Client: The target is a coil containing protein from unclassified Caudoviricetes.

Target sequence: MKLTLKTCLARADELGIEIHGDPSYRGDCPLEDSDLASFFAWDRYNYPQYESLIFHCETEFNPTSDSSYAYHTKSKAKGRLDGIADIVCLPVSSGAPAFLCELKRLDISKSLASKKRKEHFETQLLLLSSQKSFGNIAIVALGLEATRTAFKEYIDEYGKS

Starting binder: MTEEDLRRLRRLIPEFKEAKAELGEAVRDPNATPEEVEAKREKAEDLLRQIFEILEKRGEDQQ

This is the structural model for those sequences.
């Protein structure tokens, strides 16, 4: 199958995964890691009561020596952990779903610029779809503001002390 | 999801965060052996896997 940005977006719709933000936006924008850092800083400031439930799932690290690169590569290839959403908040109450959000750049074409990134996105969508089938909130959000808005909506709906 | 599941999740998060921090420290340590880095990676990934297993039980309980 030929992978294009259009087919990736259609695939999200086919799998029932909402994309929050504007997938047609094109322009200079922060890197995903910058937006993730900003999101977690914002979250700690605005929602300190949920800090113990929210985390960044990244287990990928660039080794500083050649001795670890083979383990890194093979571990990434092995299982469900590959492609897991960047942001996970565990249920804020016994009746609430978990919140899983894959953050992509505000200009999603920059996140999906290569065939390998498009293929990885398919893996990410499948994992999000699986979590949605378990009754959890599982979305893609484009950029910092869409991510903040989506999390705020989740907390507004389910967050009650 | 049961109250027991929620208690287990609440214990697993700080364990995962600590394991992730230890992994990051080991990856950046030029003296860490490949075996030390791999052990810390497996610990972090095992904790994350346990978290997702509990989240996935939610769907089973609701069917």
């Amino acid at each position: 199958m030929k992978l294009t940005l259009k087919t990736c977006l259609a695939r999200a719709d086919e799998l029932g995964i909402e994309i929050h933000g504007d997938p047609s936006y094109r322009g200079d924008c922060p890197l995903e890691d910058s937006d993730l850092a900003s999101f977690f800083a914002w979250d700690r400031y605005n929602y300190p009561q949920y800090e113990s439930l929210i985390f960044h799932c990244e287990t990928e690290f660039n080794p500083t020596s050649d001795s670890s690169y083979a383990y890194h590569t093979k571990s990434k290839a092995k299982g469900r952990l590959d492609g897991i959403a960047d942001i996970v908040c565990l249920p804020v109450s016994s009746g609430a779903p978990a919140f899983l959000c894959e953050l992509k750049r505000l200009d999603i074409s920059k996140s999906l610029a290569s065939k390998k990134r498009k293929e990885h996105f398919e893996t990410q969508l499948l994992l999000l779809s699986s979590q949605k089938s378990f009754g959890n909130i599982a979305i893609v959000a484009l950029g910092l503001e869409a991510t903040r808005t989506a999390f705020k909506e989740y907390i507004d709906e389910y967050g009650k002390s | 999801m049961t109250e027991e599941d929620l208690r287990r999740l609440r214990r697993l998060i700080p364990e995962f965060k600590e394991a992730k921090a230890e992994l990051g420290e080991a990856v950046r340590d030029p003296n860490a052996t490949p075996e030390e880095v791999e052990a810390k990676r497996e610990k972090a990934e095992d904790l994350l896997r346990q978290i997702f297993e509990i989240l996935e039980k939610r769907g089973e309980d609701q069917q």

Consultant: All structures and binding changes here are computed predictions, not laboratory measurements.

Client: What happens with G24D in the binder's first helix, plus E42R and L55A in its second?

Consultant: The combination is predicted to be damaging, so the start remains the running best. Originally, G24 grazes target F61, E42 has no stable contact, and L55 rests against target L90 and A98. Alanine may leave that hydrophobic patch uncovered, but this design has no reliable placement, and the three effects cannot be separated.

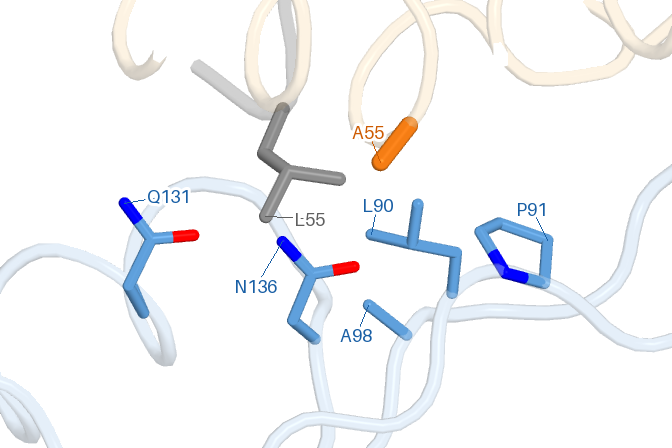
L55A near target L90, P91 and A98, with the old side chain gray, the new one orange and target residues blue. Only one of the repeated predictions is pictured each time, with dashes for its possible hydrogen bonds; the description keeps to bonds found in a majority of the models.

Client: And E42K alone?

Consultant: It is predicted to be tolerated, with no gain, and is not kept. Neither side chain holds a lasting contact with the target, which may be why reversing the charge matters little.

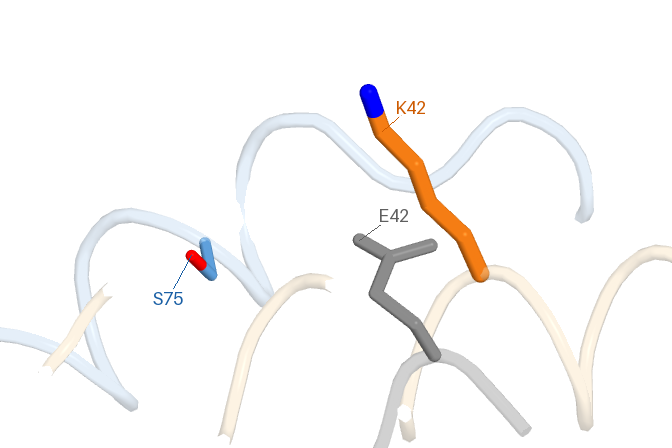
E42K near target S75.

Client: What about R49M, in the second helix?

Consultant: Predicted binding is about the same, so the start stays. Arginine only brushes target L81, whereas methionine lies against target R80 and L81. A flexible nonpolar chain suits that surface, but the added contact brings no clear benefit.

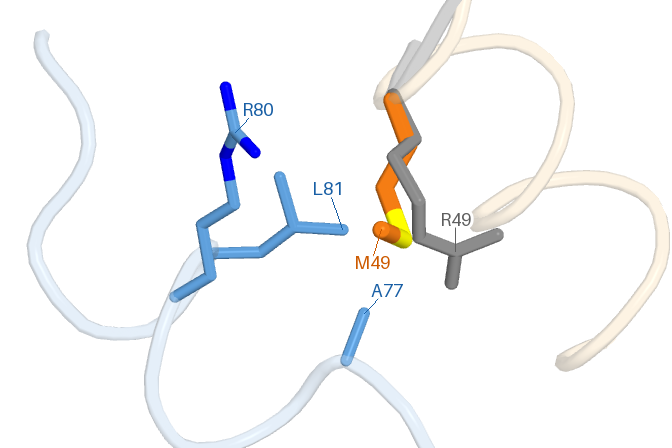
R49M beside target R80 and L81.

Client: Suppose M1Q at the N-terminus comes with K17E in the first helix and E56A in the second.

Consultant: The set is predicted to be tolerated, though it is not carried forward. Position 1 lets go of target P91, and position 17 loses its hydrogen bonds to the backbone of target E51 and I54. A56 still touches target F134 but gives up a salt bridge to target R80 and a hydrogen bond to Q131. New contacts, including a hydrogen bond from binder E3 to target S94, may compensate.

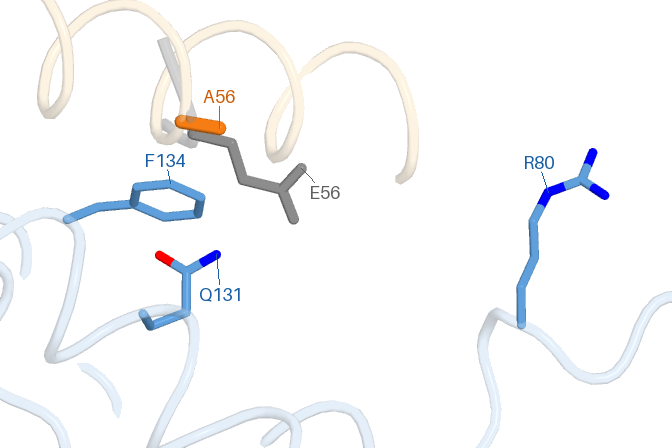
E56A with target R80, Q131 and F134.

Client: How do E35N, E45D and R49I fare, all in the second helix?

Consultant: They leave predicted binding essentially unchanged, and none is kept. Position 35 has no firm contact either way, the shorter D45 still reaches target L81, and I49 sits more closely against that leucine than arginine does. This edge of the interface seems to accept varied side chains.

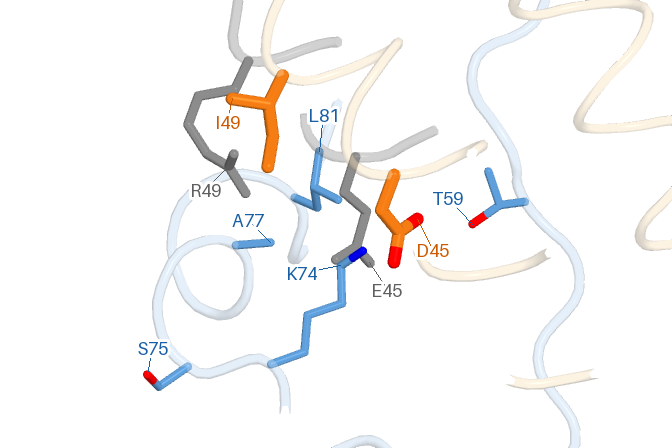
E45D and R49I near target T59 and L81.

Client: What about G24V, R49Y and I51K?

Consultant: This design is expected to be a weaker binder, and the start stands. Binder G24 and R49 have only glancing contacts, but I51, in the second helix, lies on target F55. Burying a lysine charge beside that ring is a plausible cost, although the complex is too uncertain to show new contacts or single out a change.

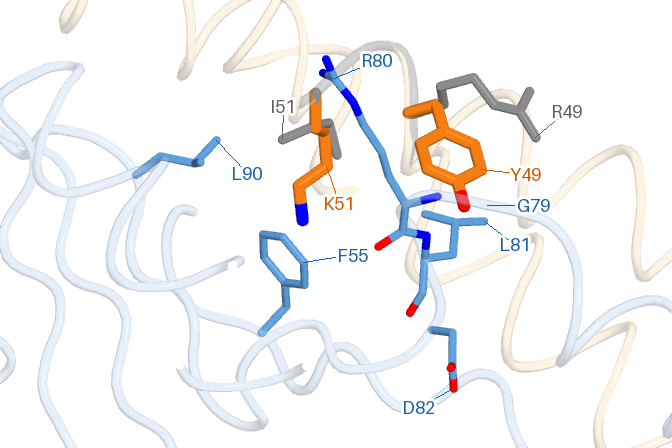
R49Y and I51K, laid onto the earlier design's pose, near target F55, R80 and L81.

Client: And I13A and R28F in the first helix, with P34D in the second?

Consultant: Predicted binding is much stronger, and this becomes the running best. I13 contacts target S52, L53, F55 and L90, while alanine keeps only F55. Position 28 goes from grazing target T64 to no stable contact, and position 34 trades a faint touch on target Y71 for one on K74. Binder L9 also gains target P91. A smaller residue at 13 might let the helix settle better, but the contacts do not explain so large a gain, and no change is isolated.

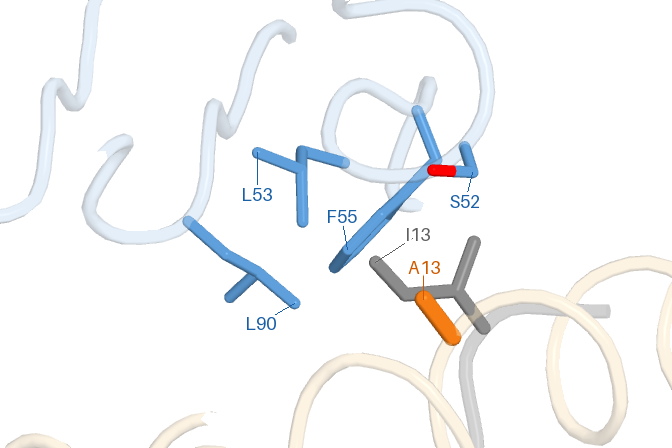
I13A among target S52, L53, F55 and L90.

Client: On that design, what do L9A in the first helix and R49M do?

Consultant: The pair is predicted to be advantageous and joins the running best. A9 keeps target L90 while releasing P91, and M49 meets target R80 and L81, where arginine has no lasting contact. R49M alone is neutral in the starting binder, which hints at a benefit from the smaller residue at 9, but the background differs.

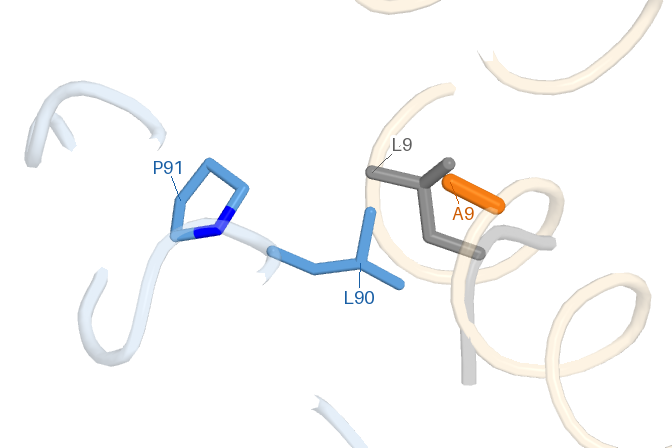
L9A beside target L90 and P91.

Client: What about R10K in the first helix, with A44G and L48S in the second?

Consultant: Predicted binding is far weaker, so the running best holds. Binder R10 leans on target L53 and hydrogen-bonds to the backbone of P91, A44 skims target T59, and L48 nestles against target F55, C57 and L81. Serine is small and polar for that hydrophobic site, and glycine can destabilize a helix. Either could contribute, as could R10K, but no dependable complex emerges to show how.

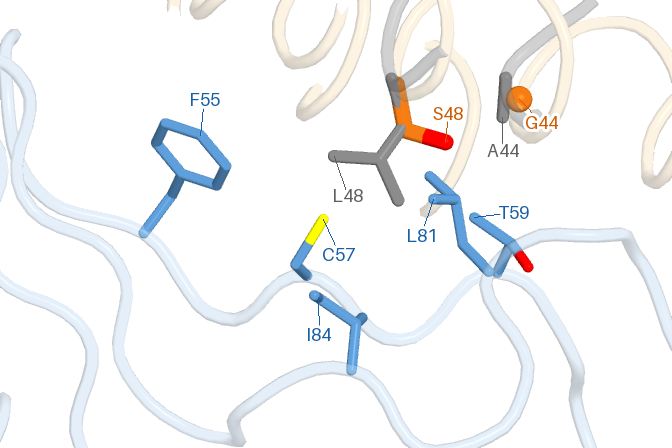
L48S and A44G near target F55, C57, T59 and L81.

Client: And L55I by itself?

Consultant: This is expected to be a stronger binder, and it becomes the running best. Both side chains rest on target A98, but the isoleucine design adds a backbone hydrogen bond with target N136, and binder E56 regains a hydrogen bond to target Q131. Branching nearer the backbone may seat this end of the helix better while keeping it hydrophobic.

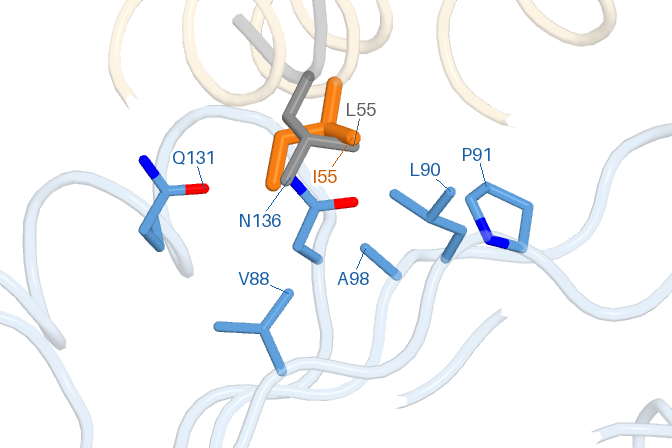
L55I among target L90, A98, Q131 and N136.

Client: How about L6F and A9V, both in the first helix?

Consultant: Together they are predicted to be severely damaging and are dropped. L6 touches target P91, whereas phenylalanine spreads along P91, V92, S93 and S94. V9 keeps alanine's contact with target L90. Elsewhere, binder R10 shifts its hydrogen bond from target P91 to V92, and binder F52 loses target V88. The added bulk may displace the binder despite the wider contact.

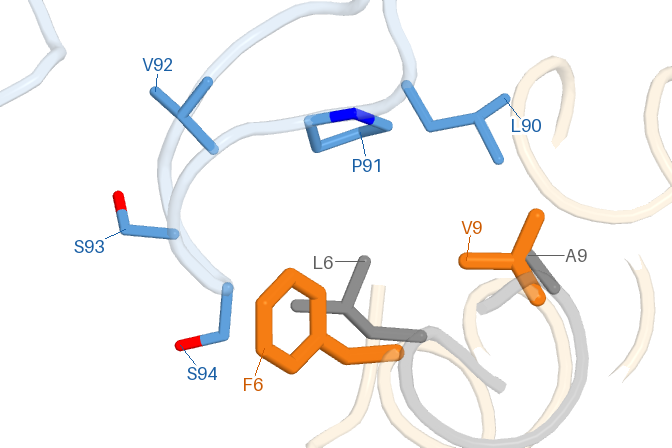
L6F and A9V along target L90, P91, V92, S93 and S94.

Client: What does K17S do?

Consultant: It makes predicted binding much weaker and is not kept. Lysine lies across target F55 and hydrogen-bonds to the backbone of target E51 and I54, while serine hardly reaches F55 and makes neither bond. Yet K17E loses the same bonds in an earlier, tolerated combination, so their importance seems to depend on the rest of the binder.

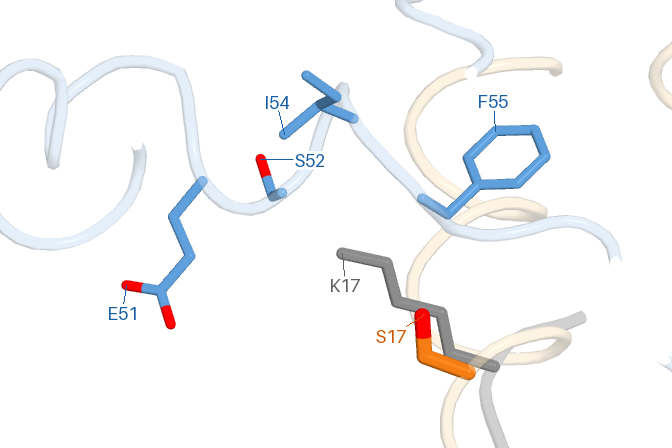
K17S near target E51, I54 and F55.

Client: And E3Q, near the N-terminus, with L48A?

Consultant: The pair is predicted to be damaging, leaving the running best in place. Q3 loses glutamate's hydrogen bond to target S94, and A48 keeps target L81 but no longer reaches F55 or C57. Both designs that shrink L48 fare worse, suggesting that its bulk matters, though neither changes it alone.

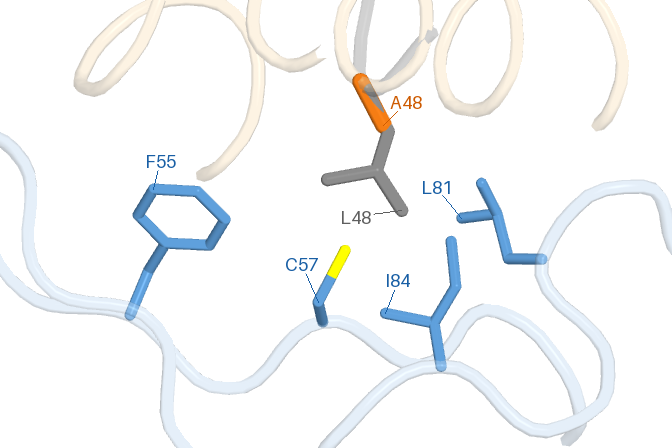
L48A with target F55, C57 and L81.

Client: What about Q62L, near the C-terminus?

Consultant: It is predicted to be tolerated without improvement, so it is left out. Glutamine brushes target F134, and leucine brushes F134 and G135. The position is probably too peripheral for a hydrophobic side chain to bury much surface.

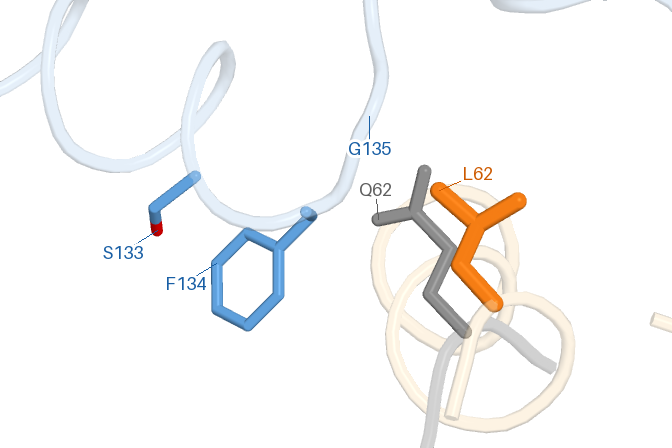
Q62L near target F134 and G135.

Client: How does E56W fare?

Consultant: It is expected to be a much weaker binder and is set aside. Tryptophan lies against target I84, Q131 and F134, but loses the salt bridge to R80 and the hydrogen bond to Q131. Binder F52 also loses target L100 and Q131. Since alanine at 56 is tolerated in an earlier combination, crowding may matter more than the missing charge.

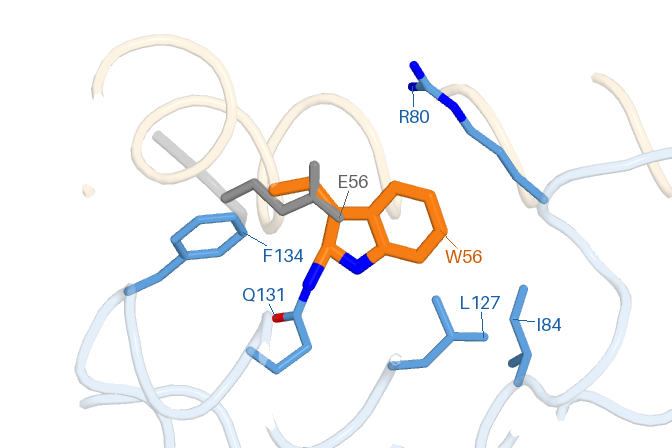
E56W among target R80, I84, Q131 and F134.

Client: And V27P in the first helix, with R41K and E56I in the second?

Consultant: Predicted binding is far weaker, and the running best stands. Beforehand, V27 contacts target F61, R41 hydrogen-bonds to the backbone of target T59, and E56 pairs with target R80. Proline can disrupt a helix, lysine offers fewer hydrogen-bond donors, and isoleucine cannot form a salt bridge. With no trustworthy placement, these remain possible reasons only.

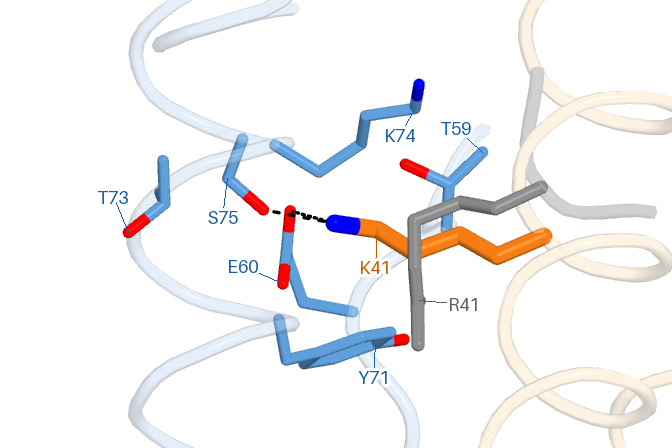
R41K near target T59 and E60.

Client: What about F52T, in the second helix?

Consultant: It is predicted to be highly damaging and is not kept. Phenylalanine fits among target I84, V88, L100 and Q131, whereas threonine only grazes R80 and I84. The small polar side chain probably leaves this largely hydrophobic pocket unfilled.

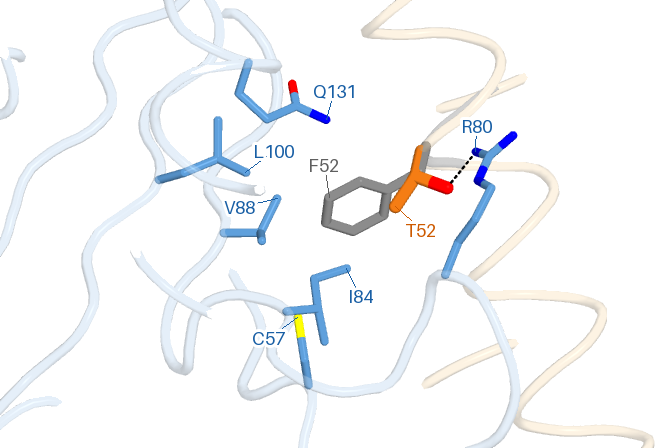
F52T with target I84, V88, L100 and Q131.

Client: And R11E, in the first helix?

Consultant: Predicted binding hardly moves, so the running best is unchanged. Neither residue makes a stable target contact, which probably explains why either charge serves.

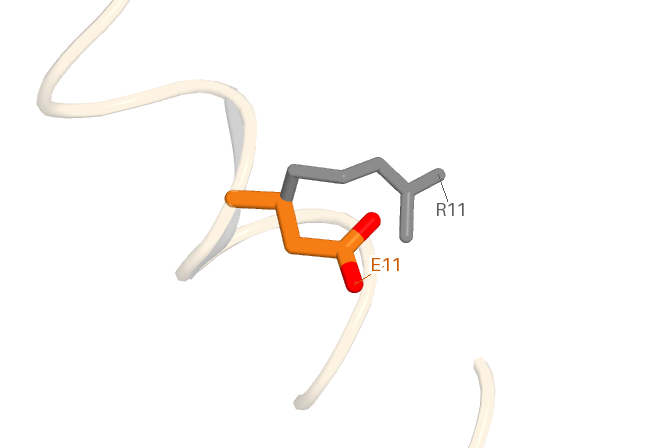
R11E, with no target residue close enough to be drawn.

Client: Which design is best overall?

Consultant: The one carrying L9A, I13A, R28F, P34D, R49M and L55I. Its predicted binding is much stronger than the start's, and its interface is modelled with confidence. In this complex, binder F28 also reaches target Y69, and binder D34 hydrogen-bonds to target H72.

Final sequence: MTEEDLRRARRLAPEFKEAKAELGEAVFDPNATDEEVEAKREKAEDLLMQIFEIIEKRGEDQQ

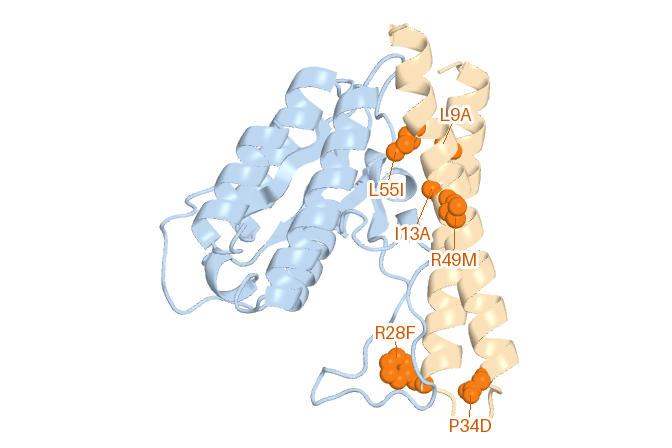
The final complex, with the target pale blue, the binder pale orange and side chains that differ from the start as orange spheres.

Client: So what does this target want from a binder?

Consultant: The predictions favor a hydrophobic face on the second helix: a large ring at binder 52 for the pocket of target I84, V88 and L100, and isoleucine at 55 against target A98. Leucine at 48 and isoleucine at 51 appear to suit target F55, while alanines at 9 and 13 seem sufficient opposite target L90 and F55, though that evidence comes from combined changes.

Around this core, the predictions favor lysine at binder 17, reaching the backbone of target E51 and I54, and glutamate at 56, facing target R80 and Q131. Binder R10, R41 and R58 add hydrogen bonds to the target's backbone, with their individual worth unresolved. Binder positions 11, 42, 49 and 62 look more forgiving.

The predictions argue against small or polar residues at binder 48 and 52, serine at 17, tryptophan at 56, and enlarging 6 and 9 together. Here a close fit appears to count for more than added bulk.